# A nanobody against the helix and strands of a DUF3383 protein

How do you cover a greasy patch when charged groups surround it? Our target, a DUF3383 family protein from Morganellaceae, presents a helix and neighbouring strands where aliphatic side chains sit among acids and bases. Burying the former is usually favorable, while taking water from the latter has a cost.

Here is the target: SNPLDMSVHANEQWLKAYIAQQWFSVLLSTRGVPANKDGEARALMVIAGAVTKALDNGTILAGKTITEVQKLAIADASGDDLAWHDVQDKGYWYNAQIIESTGESGLPEYVMKYVLIYGKGDWVRKVEGSHNLV

And here is our starting nanobody: QVQLVETGGGLVQAGGSLRLSCATSGFILSLYVSGWYRQAPGKERELVASIAINGKTLYADSVKGRFTISRDNAKNTISLEMNSLKPDDTAVYYCNIVNVWVPGDENWGQGTQVTVSS

In silico complex, binder last:
């Protein structure tokens, strides 16, 4: 791949790692996260913090023009037809949810799932992950 | 080996219809946004229609209600049905597939000529 492609991939890996590290820190300090709206609020705060750092270090750039094809892809990934406005205007869009994972034991297991969509140069990128609550 | 091959172009009188077909090979078509673009002489290439991974469609204002894009993942084809054709629709039409999340993962056919006579 060319140097630009490698830079974009490195930024994506950095963001994923940073989010995972910050989530782990929350789990340690609170000894887990509840499977409810409070837990979702903590997840959103972790993603918001990562976005702030990414904006500060130039990983995320606001103000790029979003092509019509990019708008379709963003709508598909976010489930929100208007999310591209945030990516264009702020540089990013994200969401985080606590969802029930597949449980074989008959007991519910819950995970935090997130999606972060962001702009850099002429590209749009997507970072997503799934993390335990304990 | 990847390929996109357009067929179905030709000469048609205004008010007529054509169906363009794009045969794809070497792609998992369900991972791509698919589309049709056109370029008239002296003009920039423009988006005509797109179909997203989830099946949602987008049309240029100039073709809404007259053109229909479809995709058949099992047959690896992307189609454009063009009705009520106008001389302004005269252009070379290109099939396109793109993975928006992967820089440089964009693929084009060689194009097929559509000529609409008045």
């Amino acid at each position: 791949s060319n140097p630009l492609d490698m830079s974009v991939h490195a930024n994506e890996q950095w963001l994923k790692a940073y989010i995972a590290q910050q989530w782990f820190s929350v789990l340690l300090s609170t000894r887990g996260v509840p499977a409810n709206k409070d837990g979702e609020a903590r997840a959103l705060m972790v993603i918001a913090g990562a976005v702030t750092k990414a904006l500060d270090n130039g990983t995320i750039l606001a103000g790029k023009t979003i092509t019509e094809v990019q708008k379709l892809a963003i709508a598909d990934a976010s489930g929100d037809d208007l999310a591209w406005h945030d990516v264009q205007d702020k540089g990013y869009w994200y969401n985080a949810q606590i969802i029930e994972s597949t449980g074989e034991s008959g007991l519910p297991e819950y995970v935090m799932k997130y999606v972060l969509i962001y702009g850099k140069g002429d590209w749009v990128r997507k970072v997503e992950g799934s993390h335990n609550l304990v | 080996q990847v390929q996109l091959v357009e067929t179905g172009g030709g000469l048609v009188q205004a008010g007529g219809s054509l169906r363009l077909s794009c045969a794809t090979s070497g792609f998992i078509l369900s991972l791509y946004v698919s589309g049709w673009y056109r370029q008239a002489p002296g003009k920039e290439r423009e988006l005509v229609a797109s179909i997203a991974i989830n099946g949602k469609t987008l049309y240029a204002d100039s073709v809404k209600g007259r053109f229909t894009i479809s995709r058949d993942n099992a047959k690896n084809t992307i189609s454009l049905e063009m009705n009520s054709l106008k001389p302004d629709d005269t252009a070379v039409y290109y099939c396109n597939i793109v993975n928006v999340w992967v820089p440089g993962d964009e693929n084009w056919g060689q194009g097929t000529q559509v000529t609409v006579s008045s």

Every structure and effect here is predicted, with no binding measurements involved. Numbering runs sequentially along each chain rather than by an antibody scheme. A script chooses the mutations, and each candidate builds on the current lead, which changes only when a candidate beats it.

## CDR3 and the strands

Judged against the current lead, our starting design, W101Q confers greatly diminished predicted binding. The binder's Trp101 spans the target's helix at Ala73, Ile74 and Ala77 and its strands at Ile117, Val124, Arg125 and Lys126, with a backbone hydrogen bond to Arg125. With glutamine, no reliable pose emerges. A small amide presumably cannot replace that broad indole surface.

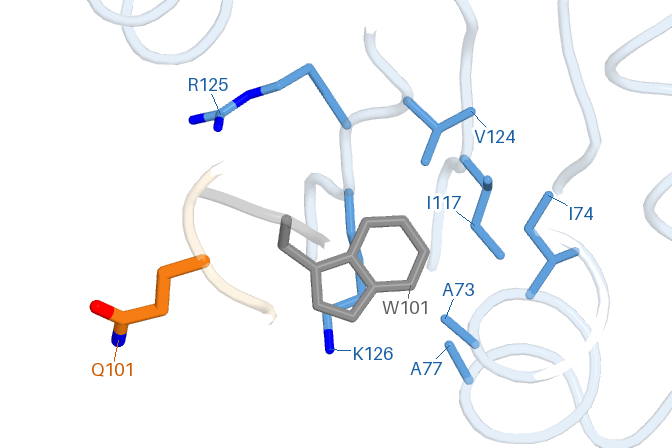
W101Q is laid onto the earlier pose, with the old side chain gray, the new one orange, and target residues including Ile74 and Arg125 blue. Dashes in these pictures mark polar contacts in a single prediction; only those that persist from model to model count as bonds in the text.

We assess G104I, and the binder is predicted to underperform the current lead badly. Its Gly104 only grazes target Trp123, yet isoleucine leaves the pose uncertain. Contacts do not explain this; perhaps the loop needs glycine's backbone freedom.

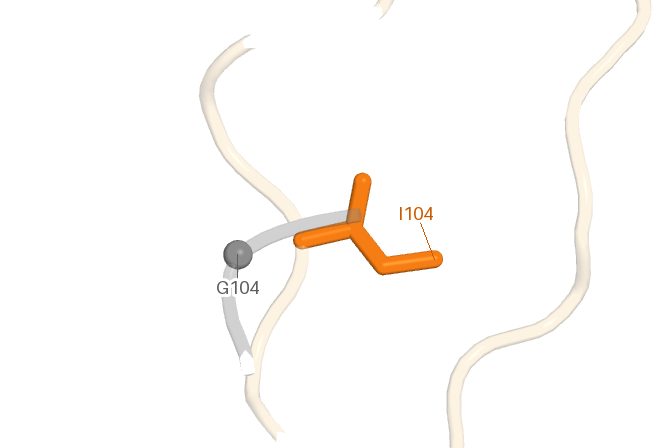
G104I is shown with no target residue near enough to draw.

## CDR1 and CDR2 along the helix

Predicted affinity after V33P stands far below that of the current lead. Val33, in CDR1, rests against target Val69, whereas the proline variant finds no convincing placement. Proline restricts the backbone and lacks an amide hydrogen, which may distort this stretch.

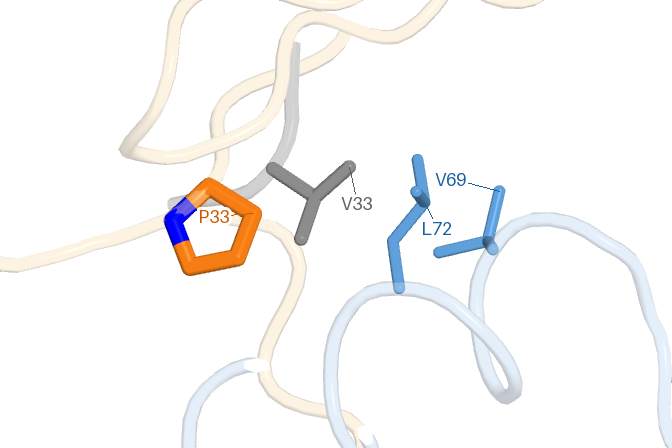
V33P appears beside target Val69 and Leu72.

Compared with the current lead, V33L confers improved predicted binding. Valine reaches only target Val69, while leucine also covers Leu72 and Ala73, and binder Ala52 gains contact with target Asp76. The longer side chain plausibly buries more of the helix's nonpolar face. We carry Leu33 forward.

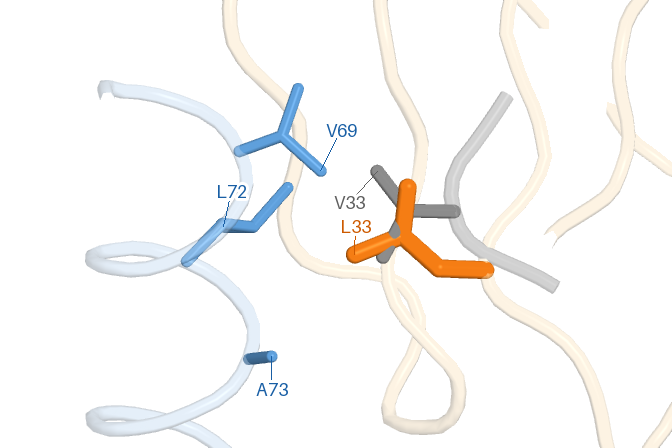
V33L faces target Val69, Leu72 and Ala73.

We assess K56R with V100T, and the modelled binder performs much like the current lead. In CDR2, Lys56 touches target Leu72 and forms a salt bridge with Asp81. Arginine keeps the bridge, trades Leu72 for Ala75, Asp76 and Gly79, and hydrogen-bonds to the backbone of Ala75 and Gly79. Its CDR2 neighbours gain contacts too. In CDR3, threonine keeps valine's contact with target Ala73 but loses Gln70. Gains and losses may cancel, and we keep neither mutation.

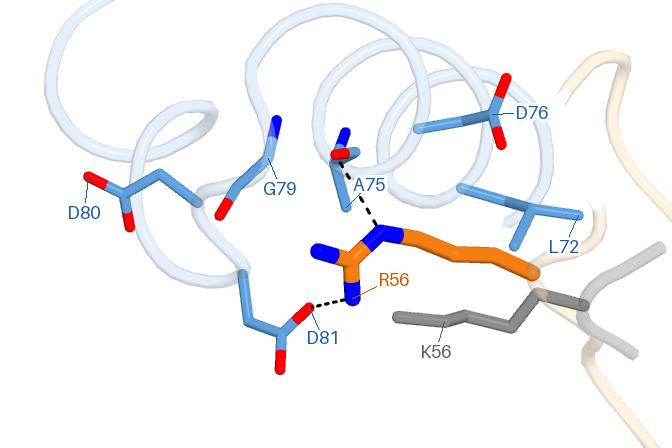
K56R is drawn with target residues including Ala75, Gly79 and Asp81.

Computed affinity after I53H with N54R stands above that of the current lead. Binder position 53 only brushes target Asp76, before and after. Binder Asn54 already hydrogen-bonds to that aspartate, and arginine adds a salt bridge and a bond to its backbone. A cation beside an acid makes chemical sense, but we cannot divide the credit between these mutations. Both go forward.

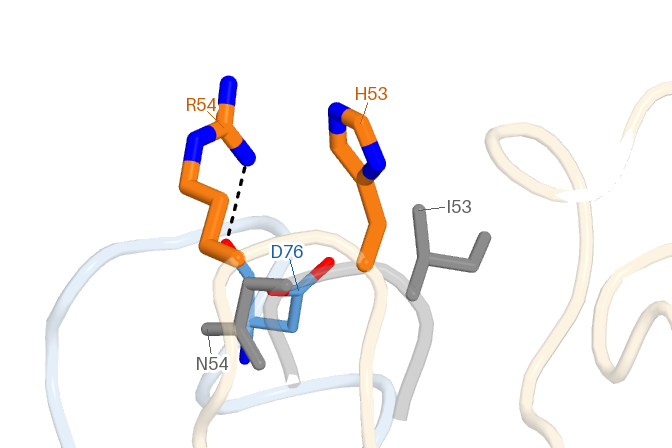
I53H and N54R appear with target Asp76.

Judged against the current lead, the reversion L33V confers essentially no change in predicted binding. Valine retains target Val69 but gives up Leu72 and Ala73, and binder Arg54 loses its salt bridge. So leucine's earlier advantage may depend on its surroundings, in a way the contacts leave unexplained. Leu33 stays.

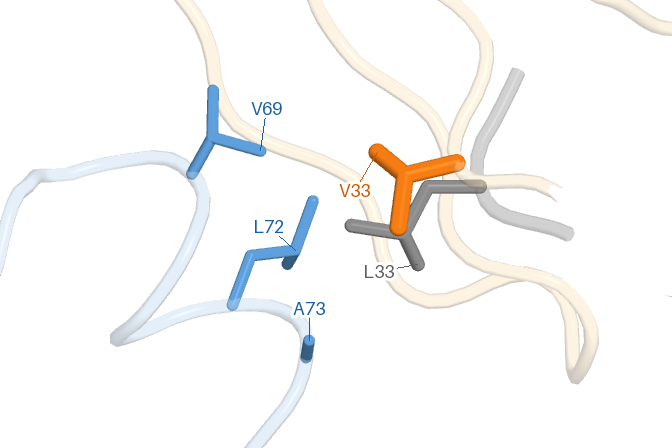
L33V is shown against target Val69, Leu72 and Ala73.

## The nonpolar surface across helix and strands

We assess W101I, and the binder is expected to fall far short of the current lead. Where tryptophan links the target's helix and strands, isoleucine yields no dependable pose. Taken with glutamine, this suggests that the site needs a large, flat ring and that greasiness alone is insufficient.

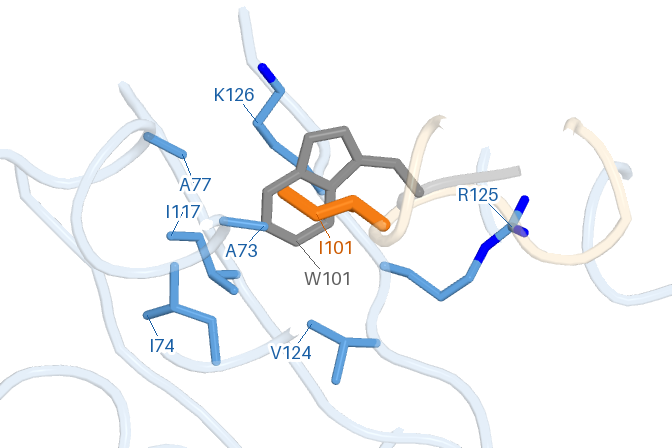
W101I sits among target residues including Ile74, Ile117 and Val124.

Predicted affinity after P103L stands below that of the current lead. Both proline and leucine at this CDR3 position lie against target Trp123, while binder Arg54's salt bridge disappears. Since L33V loses that bridge without penalty, a likelier explanation is that proline helps shape the loop.

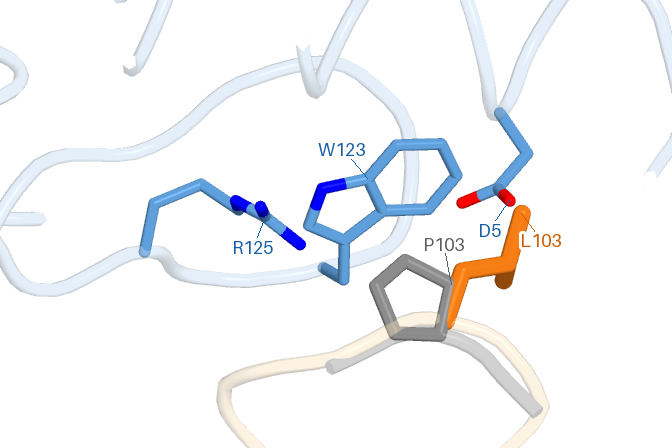
P103L appears with target Asp5, Trp123 and Arg125.

Set against the current lead, L33D confers sharply diminished modelled binding. Leucine's coverage of target Val69, Leu72 and Ala73 shrinks to a glancing touch on Ala73. Binder Lys56 gains contact with target Asp76, and Arg54 loses its bridge. The probable cost is dehydrating a carboxylate against a surface that offers it no partner.

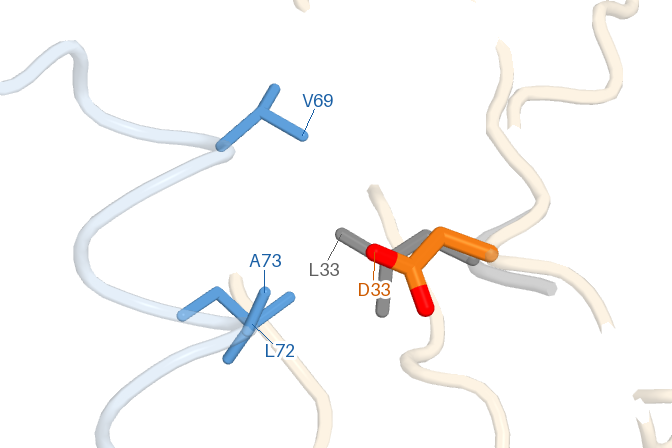
L33D faces target Val69, Leu72 and Ala73.

We assess T57K with V100I, and the binder is predicted to underperform the current lead. Its position 57 still skims target Leu72, and position 100 still meets Gln70 and Ala73. Only the Arg54 bridge is lost, so contacts explain little. Either the added charge or the added bulk could be responsible.

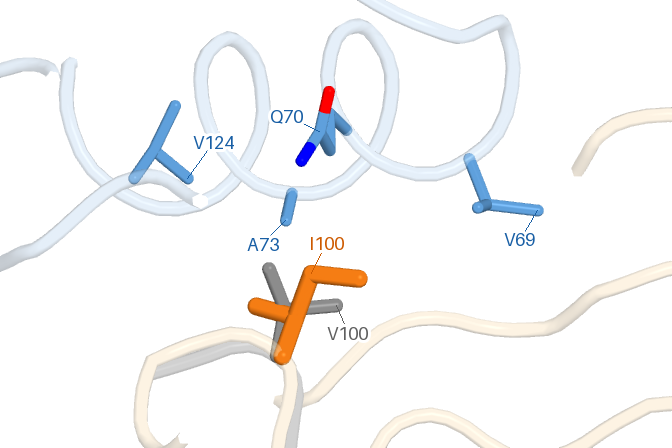
V100I is drawn with target Val69, Gln70, Ala73 and Val124.

## Around CDR2 and the rim of the site

Computed affinity after I51R with R54H stands about level with that of the current lead. Binder position 51 remains at the fringe of target Leu72. Histidine at 54 gives up the salt bridge but still touches and hydrogen-bonds to target Asp76, which may be enough. Neither mutation is retained.

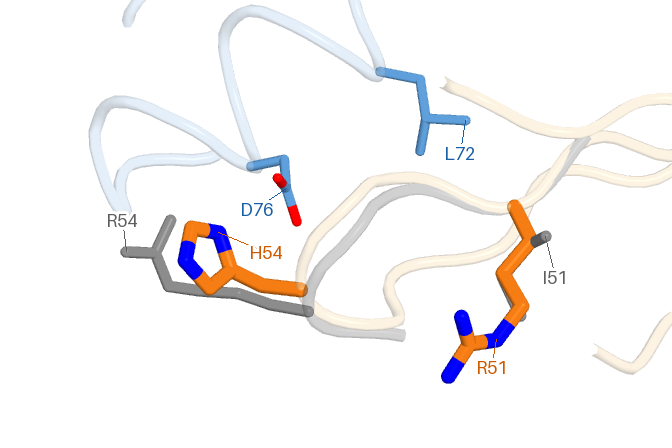
I51R and R54H appear with target Leu72 and Asp76.

Judged against the current lead, K56Y confers no appreciable change in predicted binding. Tyrosine lies against target Ala75 and Asp76, surrendering lysine's contact with Leu72 and its bridge to Asp81. Binder Arg54's bridge goes too. Such ion pairs may be worth little where water competes for them. We keep Lys56.

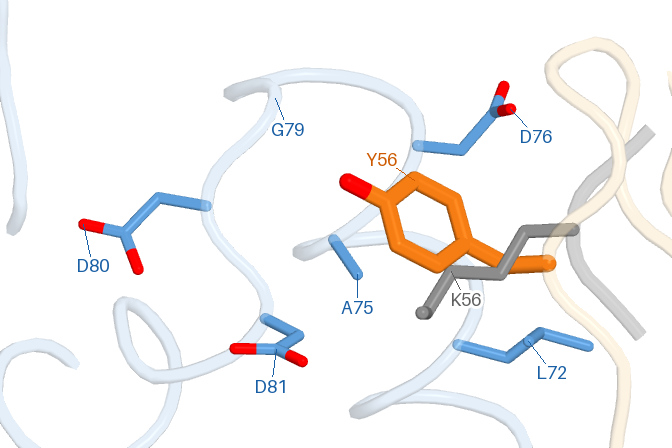
K56Y is shown near target Ala75, Asp76 and Asp81.

We assess S50D, and the modelled binder underperforms the current lead. Its Ser50 scarcely reaches target Leu72, and aspartate makes only faint contact with Leu72 and Val69. As at position 33, an acid beside this nonpolar face probably loses hydration without compensation.

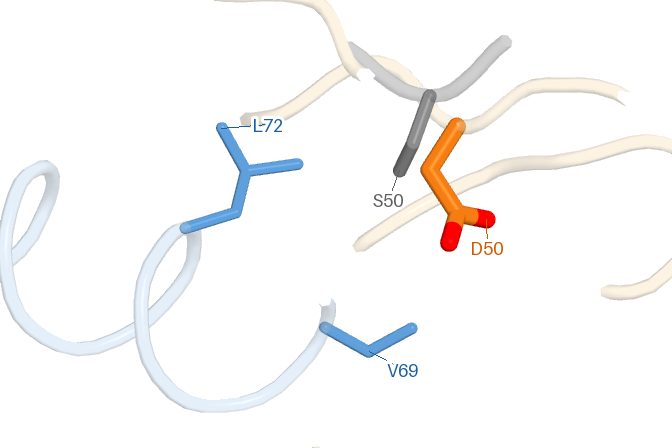
S50D sits beside target Val69 and Leu72.

Expected affinity after T57S with L58I stands roughly level with that of the current lead. Serine drops threonine's marginal contact with target Leu72, while isoleucine preserves leucine's contacts with Glu68 and Leu72. These conservative changes seem to leave the packing intact, and the lead is unchanged.

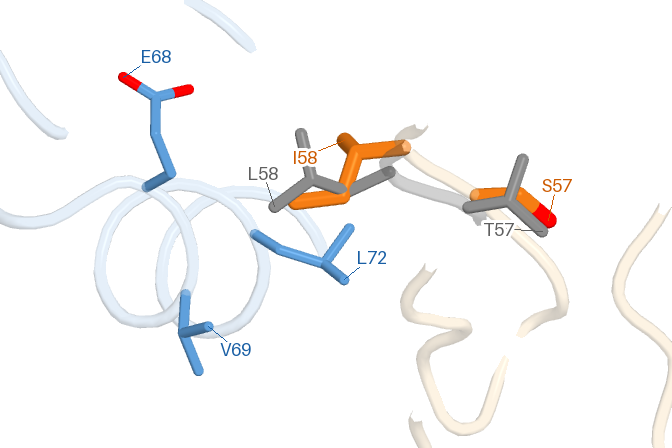
T57S and L58I appear with target Glu68, Val69 and Leu72.

Compared with the current lead, L31N confers improved predicted binding. Leu31, in CDR1, has no persistent partner, whereas asparagine hydrogen-bonds to Lys126 on the target's strand. Binder Leu58 also gains contact with target Val69. An idle greasy group apparently becomes a useful polar one, and we carry Asn31 forward.

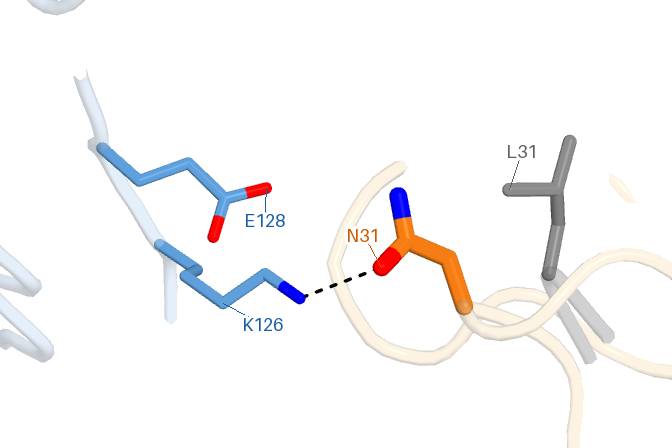
L31N is drawn with target Lys126 and Glu128.

We assess S50G with A52F, and the binder is predicted to underperform the current lead. Glycine loses serine's faint touch on target Leu72. Phenylalanine adds target Ala73 to alanine's contacts with Leu72 and Asp76, and binder Leu58 picks up Leu72. But binder Leu33 loses its hold on Val69, Leu72 and Ala73. The ring may crowd it out, although glycine could also loosen the supporting strand.

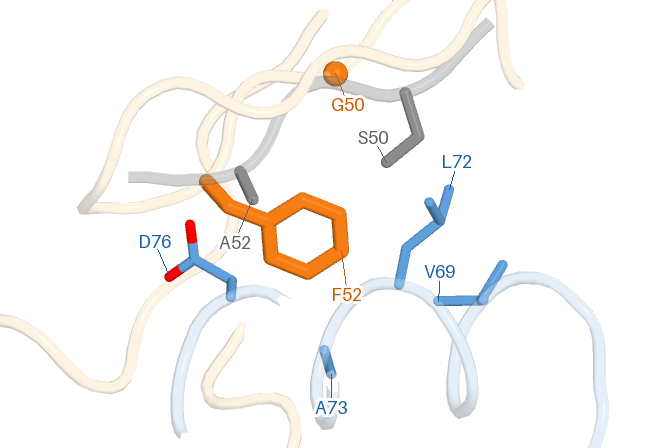
S50G and A52F face target Val69, Leu72, Ala73 and Asp76.

## The whole interface

The best design overall carries L31N, V33L, I53H and N54R. It has a confidently modelled interface and is predicted to bind far better than the start.

Here is its sequence: QVQLVETGGGLVQAGGSLRLSCATSGFILSNYLSGWYRQAPGKERELVASIAHRGKTLYADSVKGRFTISRDNAKNTISLEMNSLKPDDTAVYYCNIVNVWVPGDENWGQGTQVTVSS

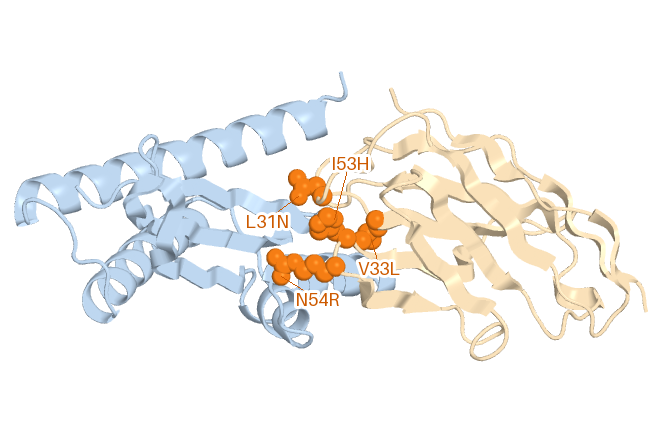
The final complex shows the target in pale blue and the binder in pale orange, with side chains that differ from the start as orange spheres.

So what does this target want from a binder? In CDR3, the predictions favor Trp101 spanning helix and strands, Pro103 against target Trp123, and glycine at 104. Along the target's helix, they favor aliphatic side chains: leucine at binder position 33, where valine can also suffice, leucine or isoleucine at 58, and probably compact residues at 52 and 100.

Around that core, they favor hydrogen-bonding partners: Asn31 for target Lys126, and arginine or histidine at 54, alongside His53, for target Asp76. Individual salt bridges appear dispensable, and binder position 56 tolerates variety. They argue against acids at 33 or 50, proline at 33, smaller replacements for Trp101, and bulk that gains one contact at the expense of a neighbour's.